Design review of a minibinder against a Brassicaceae pectinesterase inhibitor domain

A phenylalanine near the end of the target chain sits in the middle of this site, on a largely hydrophobic surface formed by the N-terminal and C-terminal helices. The target is a pectinesterase inhibitor domain-containing protein from Brassicaceae, and the binder is a 71-residue minibinder with two helices. All structures and changes in binding described here are computed, and none has been checked by experiment.

Target sequence: MEFFVSVVILSGLVLAPTNNAASKTINVKGIVETILKSKKYASSTEPALRTCVKLYDNAYGSLKEALMNVKSSNYKSANMHLSAALDEPGICQNGFKEKHAKSPVTNENNVSFQKILIPLAFTNML

Starting binder: MNPEEIKEIRKLVKEQIKDFFKKKRYWRKKRREERGEDEEDEEEEEEEEKMQKEMLEDVEYYAKEFMKILE

Computed backbone of the complex, before any changes:
């Protein structure tokens, strides 16, 4: 009973959107890895692509920490980890601008940012 | 937590998102002025407005789903 109640109470405001964001970051990491394996990219952008893999791996780790914090009702720590995760899609995107190249993952970076910002905003109110 | 408290949180989160984009537009304009550049990129502003709208809709979705759970 208490476990169900806790999951239900938390899932609508913070847990569900945080889990959704984490799923998106793993999806994007896989997309970038697929691009790297295909070798269908300007060679000058390979370092930016490899950095994006690392950045999304970091974002996923931060989001998993945030999930644990939410489950423990530690919203301050969740906020901190969500904030750390929020930075990563933008850094990935900017790596391509620094190479004067069009990012192959512009939409994915934008959506990742959106999905991370939602639970972050909720934690600011809790 | 009761439905009225969730509605208040929903309102405050929406305001926070709107303020975030307001600040982002403000600093983008300030950087352009410092570099002596012309008008803003209309395509970038349209994409940003779409992003803001989608995020506000997501906030409605999660708050609404949570209120259903409390019934």
């Amino acid at each position: 009973m208490e476990f169900f109640v806790s999951v239900v109470i938390l899932s609508g405001l913070v847990l569900a959107p945080t889990n959704n964001a984490a799923s998106k970051t793993i999806n994007v990491k896989g997309i970038v890895e697929t691009i790297l394996k295909s070798k269908k990219y300007a060679s000058s952008t390979e370092p930016a692509l490899r950095t994006c893999v690392k950045l999304y791996d970091n974002a996923y780790g931060s989001l998993k920490e945030a999930l644990m914090n939410v489950k423990s009702s530690n919203y301050k720590s969740a906020n901190m980890h969500l904030s750390a995760a929020l930075d990563e899609p933008g850094i990935c995107q900017n790596g391509f601008k620094e190479k004067h190249a069009k990012s192959p993952v512009t939409n994915e970076n934008n959506v990742s940012f959106q999905k991370i910002l939602i639970p972050l905003a909720f934690t600011n109110m809790l | 937590m009761n439905p009225e408290e969730i509605k208040e949180i929903r309102k405050l989160v929406k305001e926070q998102i709107k303020d975030f984009f307001k600040k982002k537009r403000y600093w983008r304009k300030k950087r352009r002025e410092e570099r002596g550049e012309d008008e803003e990129d209309e395509e970038e502003e349209e994409e940003e407005e779409k992003m803001q709208k989608e995020m506000l809709e997501d906030v409605e979705y999660y708050a609404k789903e949570f209120m259903k759970i409390l019934e």

At the start, the binder's first helix lays I9, L12, V13 and Q16 along target A121, F122, N124 and M125, while binder F20 reaches target F113. On the second helix, binder M51, E54, M55 and D58 cover target Q114, L117 and I118. Binder Y62 spans both target helices, and binder F66 rests on the N-terminal one. Edits always refer to binder positions, and each step starts from the best design so far and is judged against it.

The first step, I6L/I17M/I69V, changes three peripheral isoleucines. Binder I6 grazes target L13, binder I17 grazes target I118, and binder I69 just reaches target V8 and S11. The variant is expected to be a weaker binder and is dropped. None of the new residues holds a steady contact, the binder shifts, and its R32 comes near target K97. Repulsion between those positive charges may contribute, as may the lost contact between binder I9 and target M125.

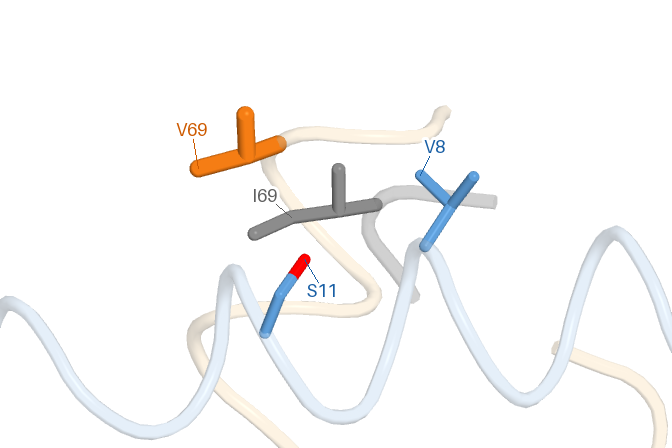
I69V is shown near target V8 and S11, with the old side chain in gray, the new one in orange and target residues in blue. Each close-up shows one of several predicted models, with close polar atoms joined by dashes; the discussion ignores those that don't recur across predictions.

Next comes Q16V/I69L. Binder Q16 lies against target A121 and N124 and hydrogen bonds to the latter, whereas binder I69 is only at the fringe. By the model, this variant is far less likely to bind, and it is discarded. It has no reliable placement on the target. Valine cannot make the glutamine's hydrogen bond, which is a plausible cause, although the two edits are not separated.

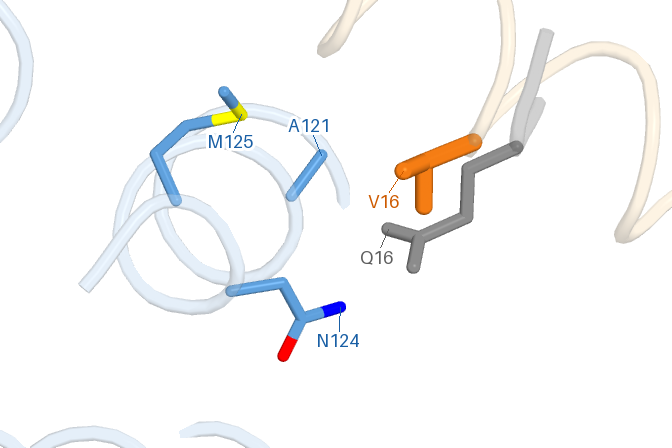
Q16V is shown with target A121, N124 and M125.

L12S/F20V/D58E alters residues that touch target M125, F113 and I118, respectively. The result is expected to be a stronger binder and becomes the best design so far. All three positions keep their partners, while binder V20 adds target L117 and binder E58 forms a salt bridge with target K115. Binder Q16 also gains a hydrogen bond to the backbone of target A121. Glutamate's extra methylene probably brings its charge within reach of the lysine, but the gain belongs to the edits as a group.

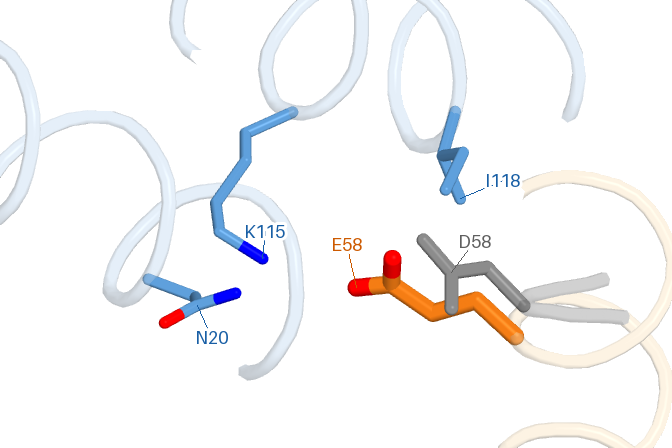
D58E is shown with target N20, K115 and I118.

In I9M/V13F, the edits fall on either side of target F122. Both old residues touch it, with binder I9 also meeting target M125 and binder V13 meeting target A121. The model makes binding much less likely, so neither edit is kept. No dependable complex emerges, possibly because a phenyl ring needs more room than the valine's space allows.

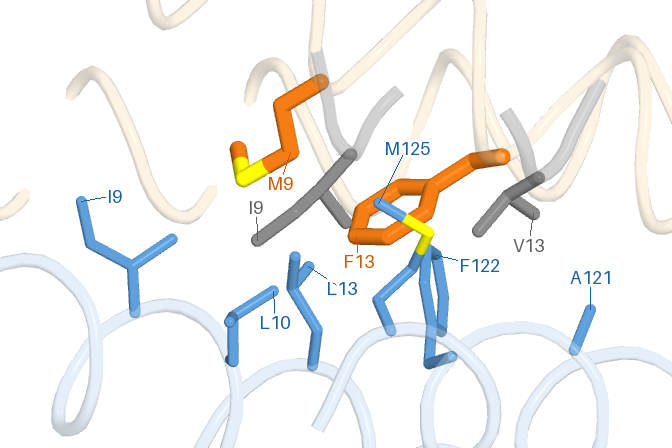
V13F and I9M are shown with target residues including L13, A121, F122 and M125.

S12N/V20T/L70F follows. Binder S12 touches target M125, binder V20 touches target F113 and L117, and binder L70 touches target V5 and I9. A weaker binder is expected, and the edits are set aside. Positions 12 and 20 retain their partners, but binder F70 loses target V5. That loss, or a threonine hydroxyl placed against hydrophobic side chains, could account for the decline.

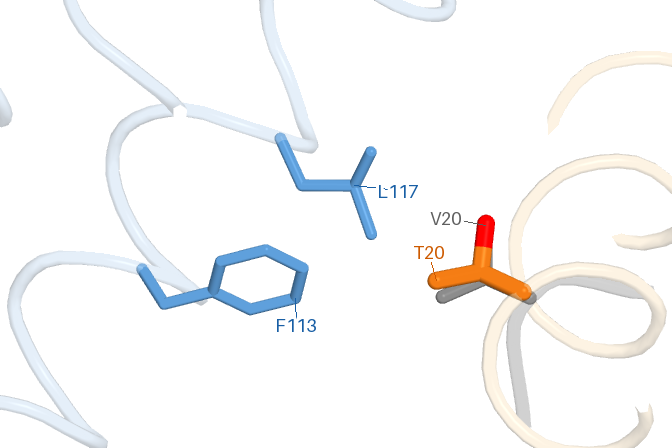
V20T is shown beside target F113 and L117.

The single edit Y62H replaces a tyrosine that sits against target A16, P17 and I118. This design is far less likely to bind, by the model, and the tyrosine stays. Histidine still meets target A16 and P17 but misses I118, and binder Q16 loses its packing against target N124. The smaller, more polar ring seems unable to bridge the two target helices.

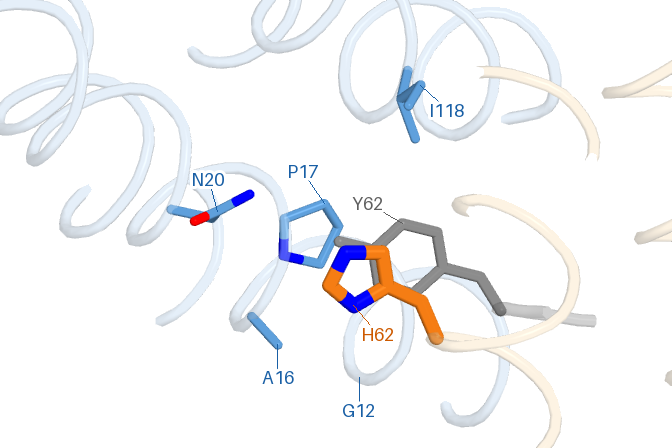
Y62H is shown with target G12, A16, P17, N20 and I118.

I9V/V13A trims the binder side chains that cover target A121, F122 and M125. The variant is about as likely to bind as before, by the model, and is not adopted. Both smaller residues keep their contacts, and binder V59 and Y62 now reach target F122. Closer packing by these neighbors may offset the lost hydrophobic bulk.

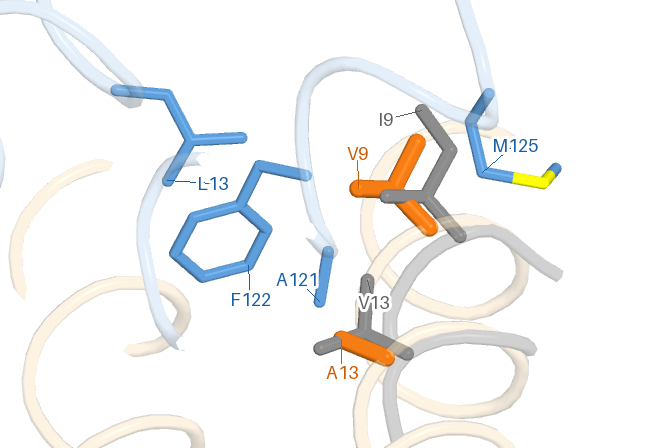
I9V and V13A are shown with target L13, A121, F122 and M125.

Q16G/M51Y/M55L involves both binder helices. Binder Q16 hydrogen bonds to target A121 and N124, binder M51 touches target N110 and Q114, and binder M55 touches target Q114 and L117. The combination is expected to be a much weaker binder and is rejected. Its position on the target is too uncertain to read contacts from. Glycine removes the side-chain hydrogen bonds and tends to loosen a helix, though the methionine replacements may also matter.

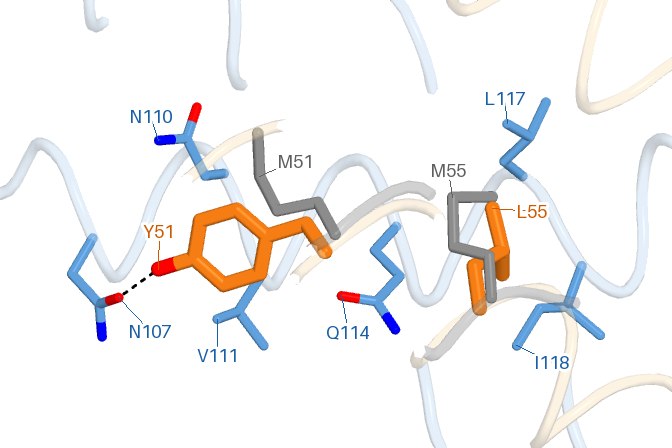
M55L and M51Y are shown with target residues including N110, Q114, L117 and I118.

M55R/E58R replaces the methionine beside target Q114 and L117 and the glutamate that pairs with target K115 and touches I118. Binding becomes far less likely, by the model, and the edits are dropped. The binder finds no convincing placement. A likely reason is that an attraction to target K115 gives way to two positive charges nearby.

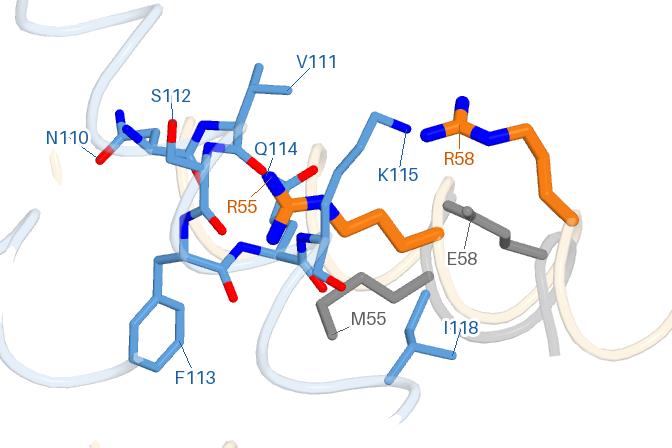
E58R and M55R are laid onto the earlier design's pose, near target residues including Q114, K115 and I118.

V13A/I69L pairs two edits seen in other combinations. Binder V13 contacts target A121 and F122, and binder I69 only brushes target V8. This pair is more likely to bind, by the model, and is carried forward. The alanine keeps both partners and the leucine settles against target I9. Binder I9, I17 and V59 gain contacts with target L13, L117 and F122, respectively, suggesting a snugger fit, though neither edit can take sole credit. The tolerance of leucine here also points to Q16V as the likelier problem in Q16V/I69L.

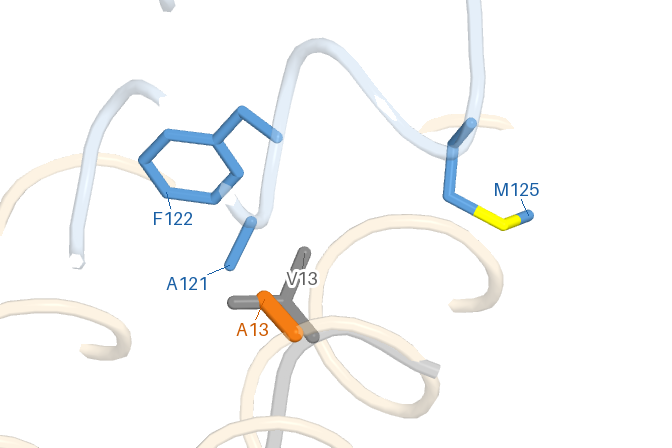
V13A is shown with target A121, F122 and M125.

M55Y/Y62Q/F66H runs along the binder's second helix. The methionine touches target Q114 and L117, the tyrosine touches target A16, P17, I118 and F122, and the phenylalanine touches target G12 and L13. A far weaker binder is expected, so the best design so far stands. There is no trustworthy bound structure to inspect. Loss of the bridging tyrosine would fit the Y62H result, but the other edits could contribute.

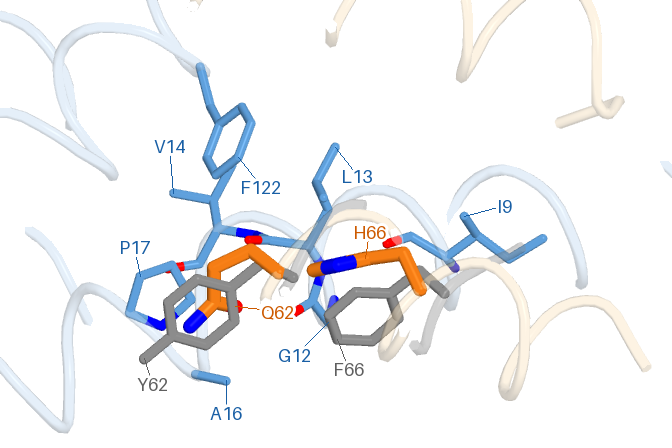
Y62Q and F66H are laid onto the earlier design's pose, near target residues including G12, L13, A16, P17 and F122.

Q16H/Y62F exchanges the glutamine bonded to target A121 and N124 and removes the hydroxyl from the tyrosine spanning the target helices. By the model, the variant is much less likely to bind, and it is not kept. It cannot be placed with confidence. Histidine may fail to reproduce the amide's bonding geometry, or the hydroxyl may matter, and this step cannot distinguish the two.

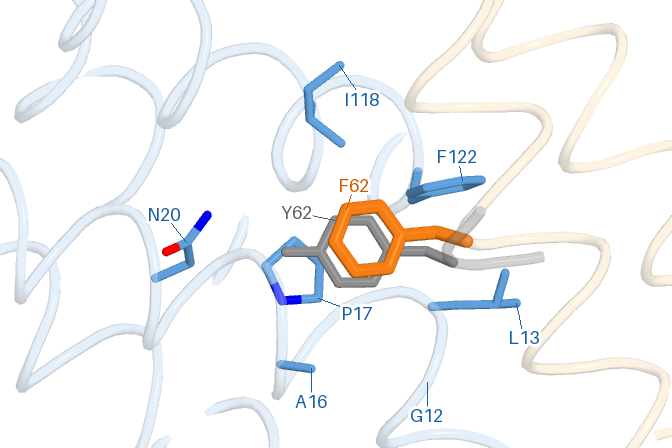
Y62F is shown with target residues including A16, P17, N20, I118 and F122.

The next step is I9L/A63Q/L69N. Binder I9 nestles among target L13, F122 and M125, binder A63 grazes target L13, and binder L69 touches target I9. The design is expected to be a much weaker binder and is discarded. Binder Q63 reaches target F122, but positions 9 and 69 lose steady contact. Binder M1 also leaves target S6 and L10, and binder S12 leaves target M125. Position 9 may prefer a beta-branched residue such as isoleucine or valine, and asparagine probably suits the hydrophobic neighbor of position 69 poorly.

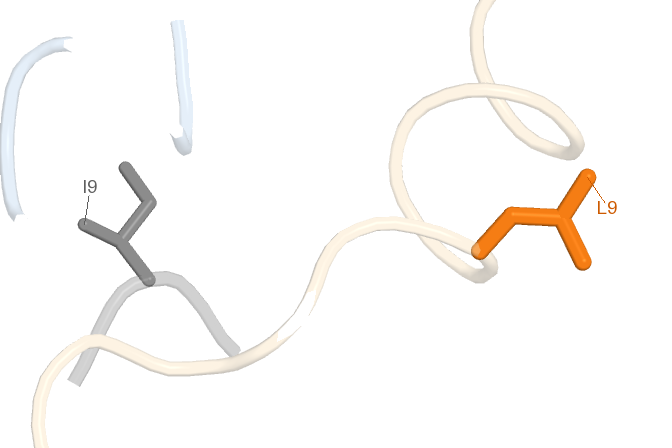
I9L is shown with the old binder laid onto the new pose and no target residue close enough to draw.

L69F enlarges the binder leucine that lies against target I9. The modeled likelihood of binding is essentially unchanged, and leucine is retained. The ring touches target V8 instead, while binder M1 loses target S6 and L10 and binder L70 loses target I9. This edge appears to accept different hydrophobic shapes, and those lost contacts seem dispensable.

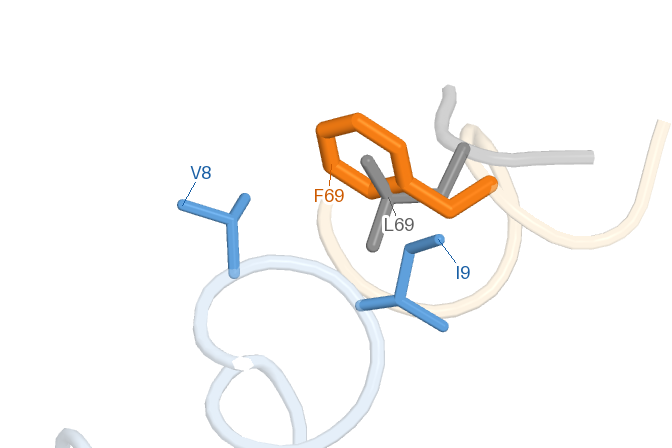
L69F is shown beside target V8 and I9.

V59N puts an amide in place of the valine that contacts target I118 and F122. This edit alone makes the design far less likely to bind, by the model, and it is rejected. No reliable binding arrangement remains. Asparagine would probably have to shed water against two nonpolar side chains that offer no hydrogen bond in return.

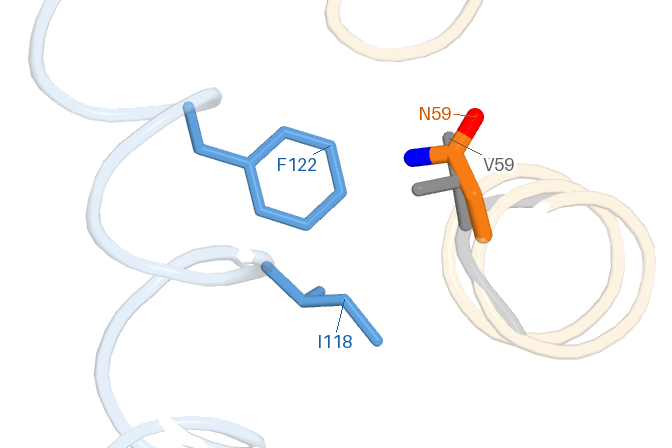
V59N is laid onto the earlier design's pose, beside target I118 and F122.

Y62W/L70R changes the tyrosine lying across target A16, P17, I118 and F122, along with a leucine touching target I9. The variant is expected to be a far weaker binder and is left behind. Tryptophan meets target A16, P17 and N20 but loses the C-terminal helix, and arginine finds no steady partner. Binder A13, I17 and V59 lose target A121, L117 and I118, respectively. The larger ring may wedge the surfaces apart, although its effect is not isolated.

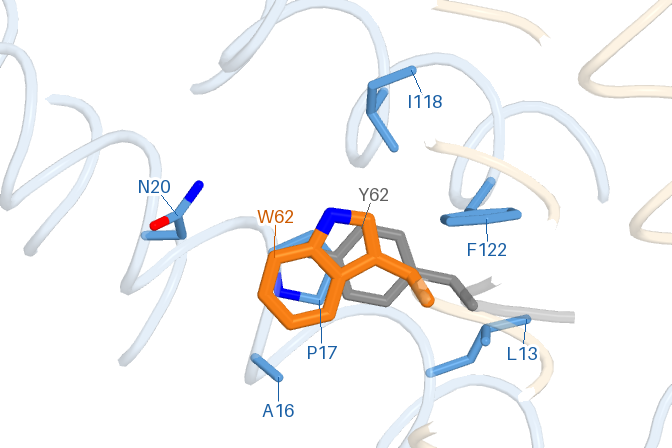
Y62W is shown with target L13, A16, P17, N20, I118 and F122.

F66E swaps the ring resting on target G12 and L13 for an acidic side chain. The design is expected to be a stronger binder, and the edit is kept. Glutamate preserves both contacts, adds target I9 and hydrogen bonds to the backbone of target L13, while binder M55 regains target I118. Its methylenes may supply enough packing while its tip reaches backbone left accessible beside the target's glycine.

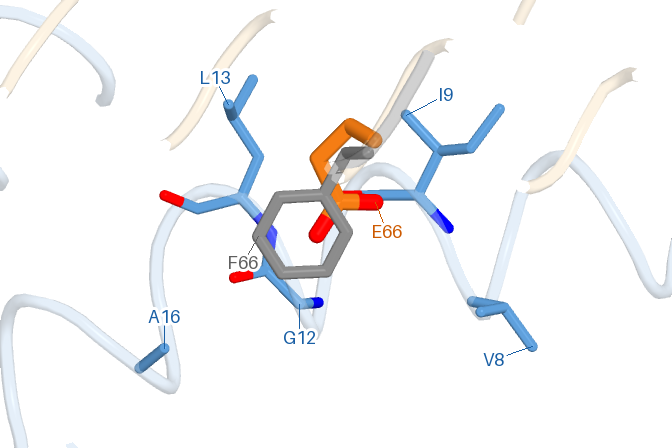
F66E is shown with target V8, I9, G12, L13 and A16.

The best design overall carries L12S/V13A/F20V/D58E/F66E/I69L. By the model, it is far more likely to bind than the starting design, and its interface is predicted with confidence.

Final binder: MNPEEIKEIRKSAKEQIKDVFKKKRYWRKKRREERGEDEEDEEEEEEEEKMQKEMLEEVEYYAKEEMKLLE

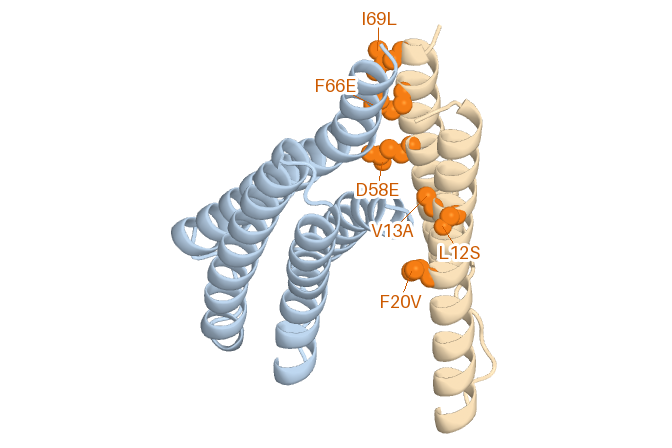
The final complex is shown with the target in pale blue, the binder in pale orange and the side chains that differ from the start as orange spheres.

The predictions favor close hydrophobic packing around target F122 and I118, supplied by binder I9, A13, V59 and Y62. Single edits give the clearest support for a nonpolar residue at 59 and for tyrosine at 62, where it spans both target helices. Every variant with another residue at 62 is predicted to bind much more weakly. Combined edits suggest keeping position 9 beta-branched and position 13 as small as alanine or valine.

Around that core, the predictions favor polar side chains with specific partners: binder Q16 for target N124 and the A121 backbone, binder E58 for target K115, and binder E66 for the backbone of target L13. Serine at binder position 12, valine at 20 and methionines at 51 and 55 fit this arrangement, though none is tested alone. Position 69 accepts leucine or phenylalanine, and leucine remains the best-supported choice at 70. The changes to avoid, by the model, are a polar residue at 59 and replacement of the tyrosine at 62, and, with less certainty, bulk at 13, loss of the amide at 16 and positive charge near target K115.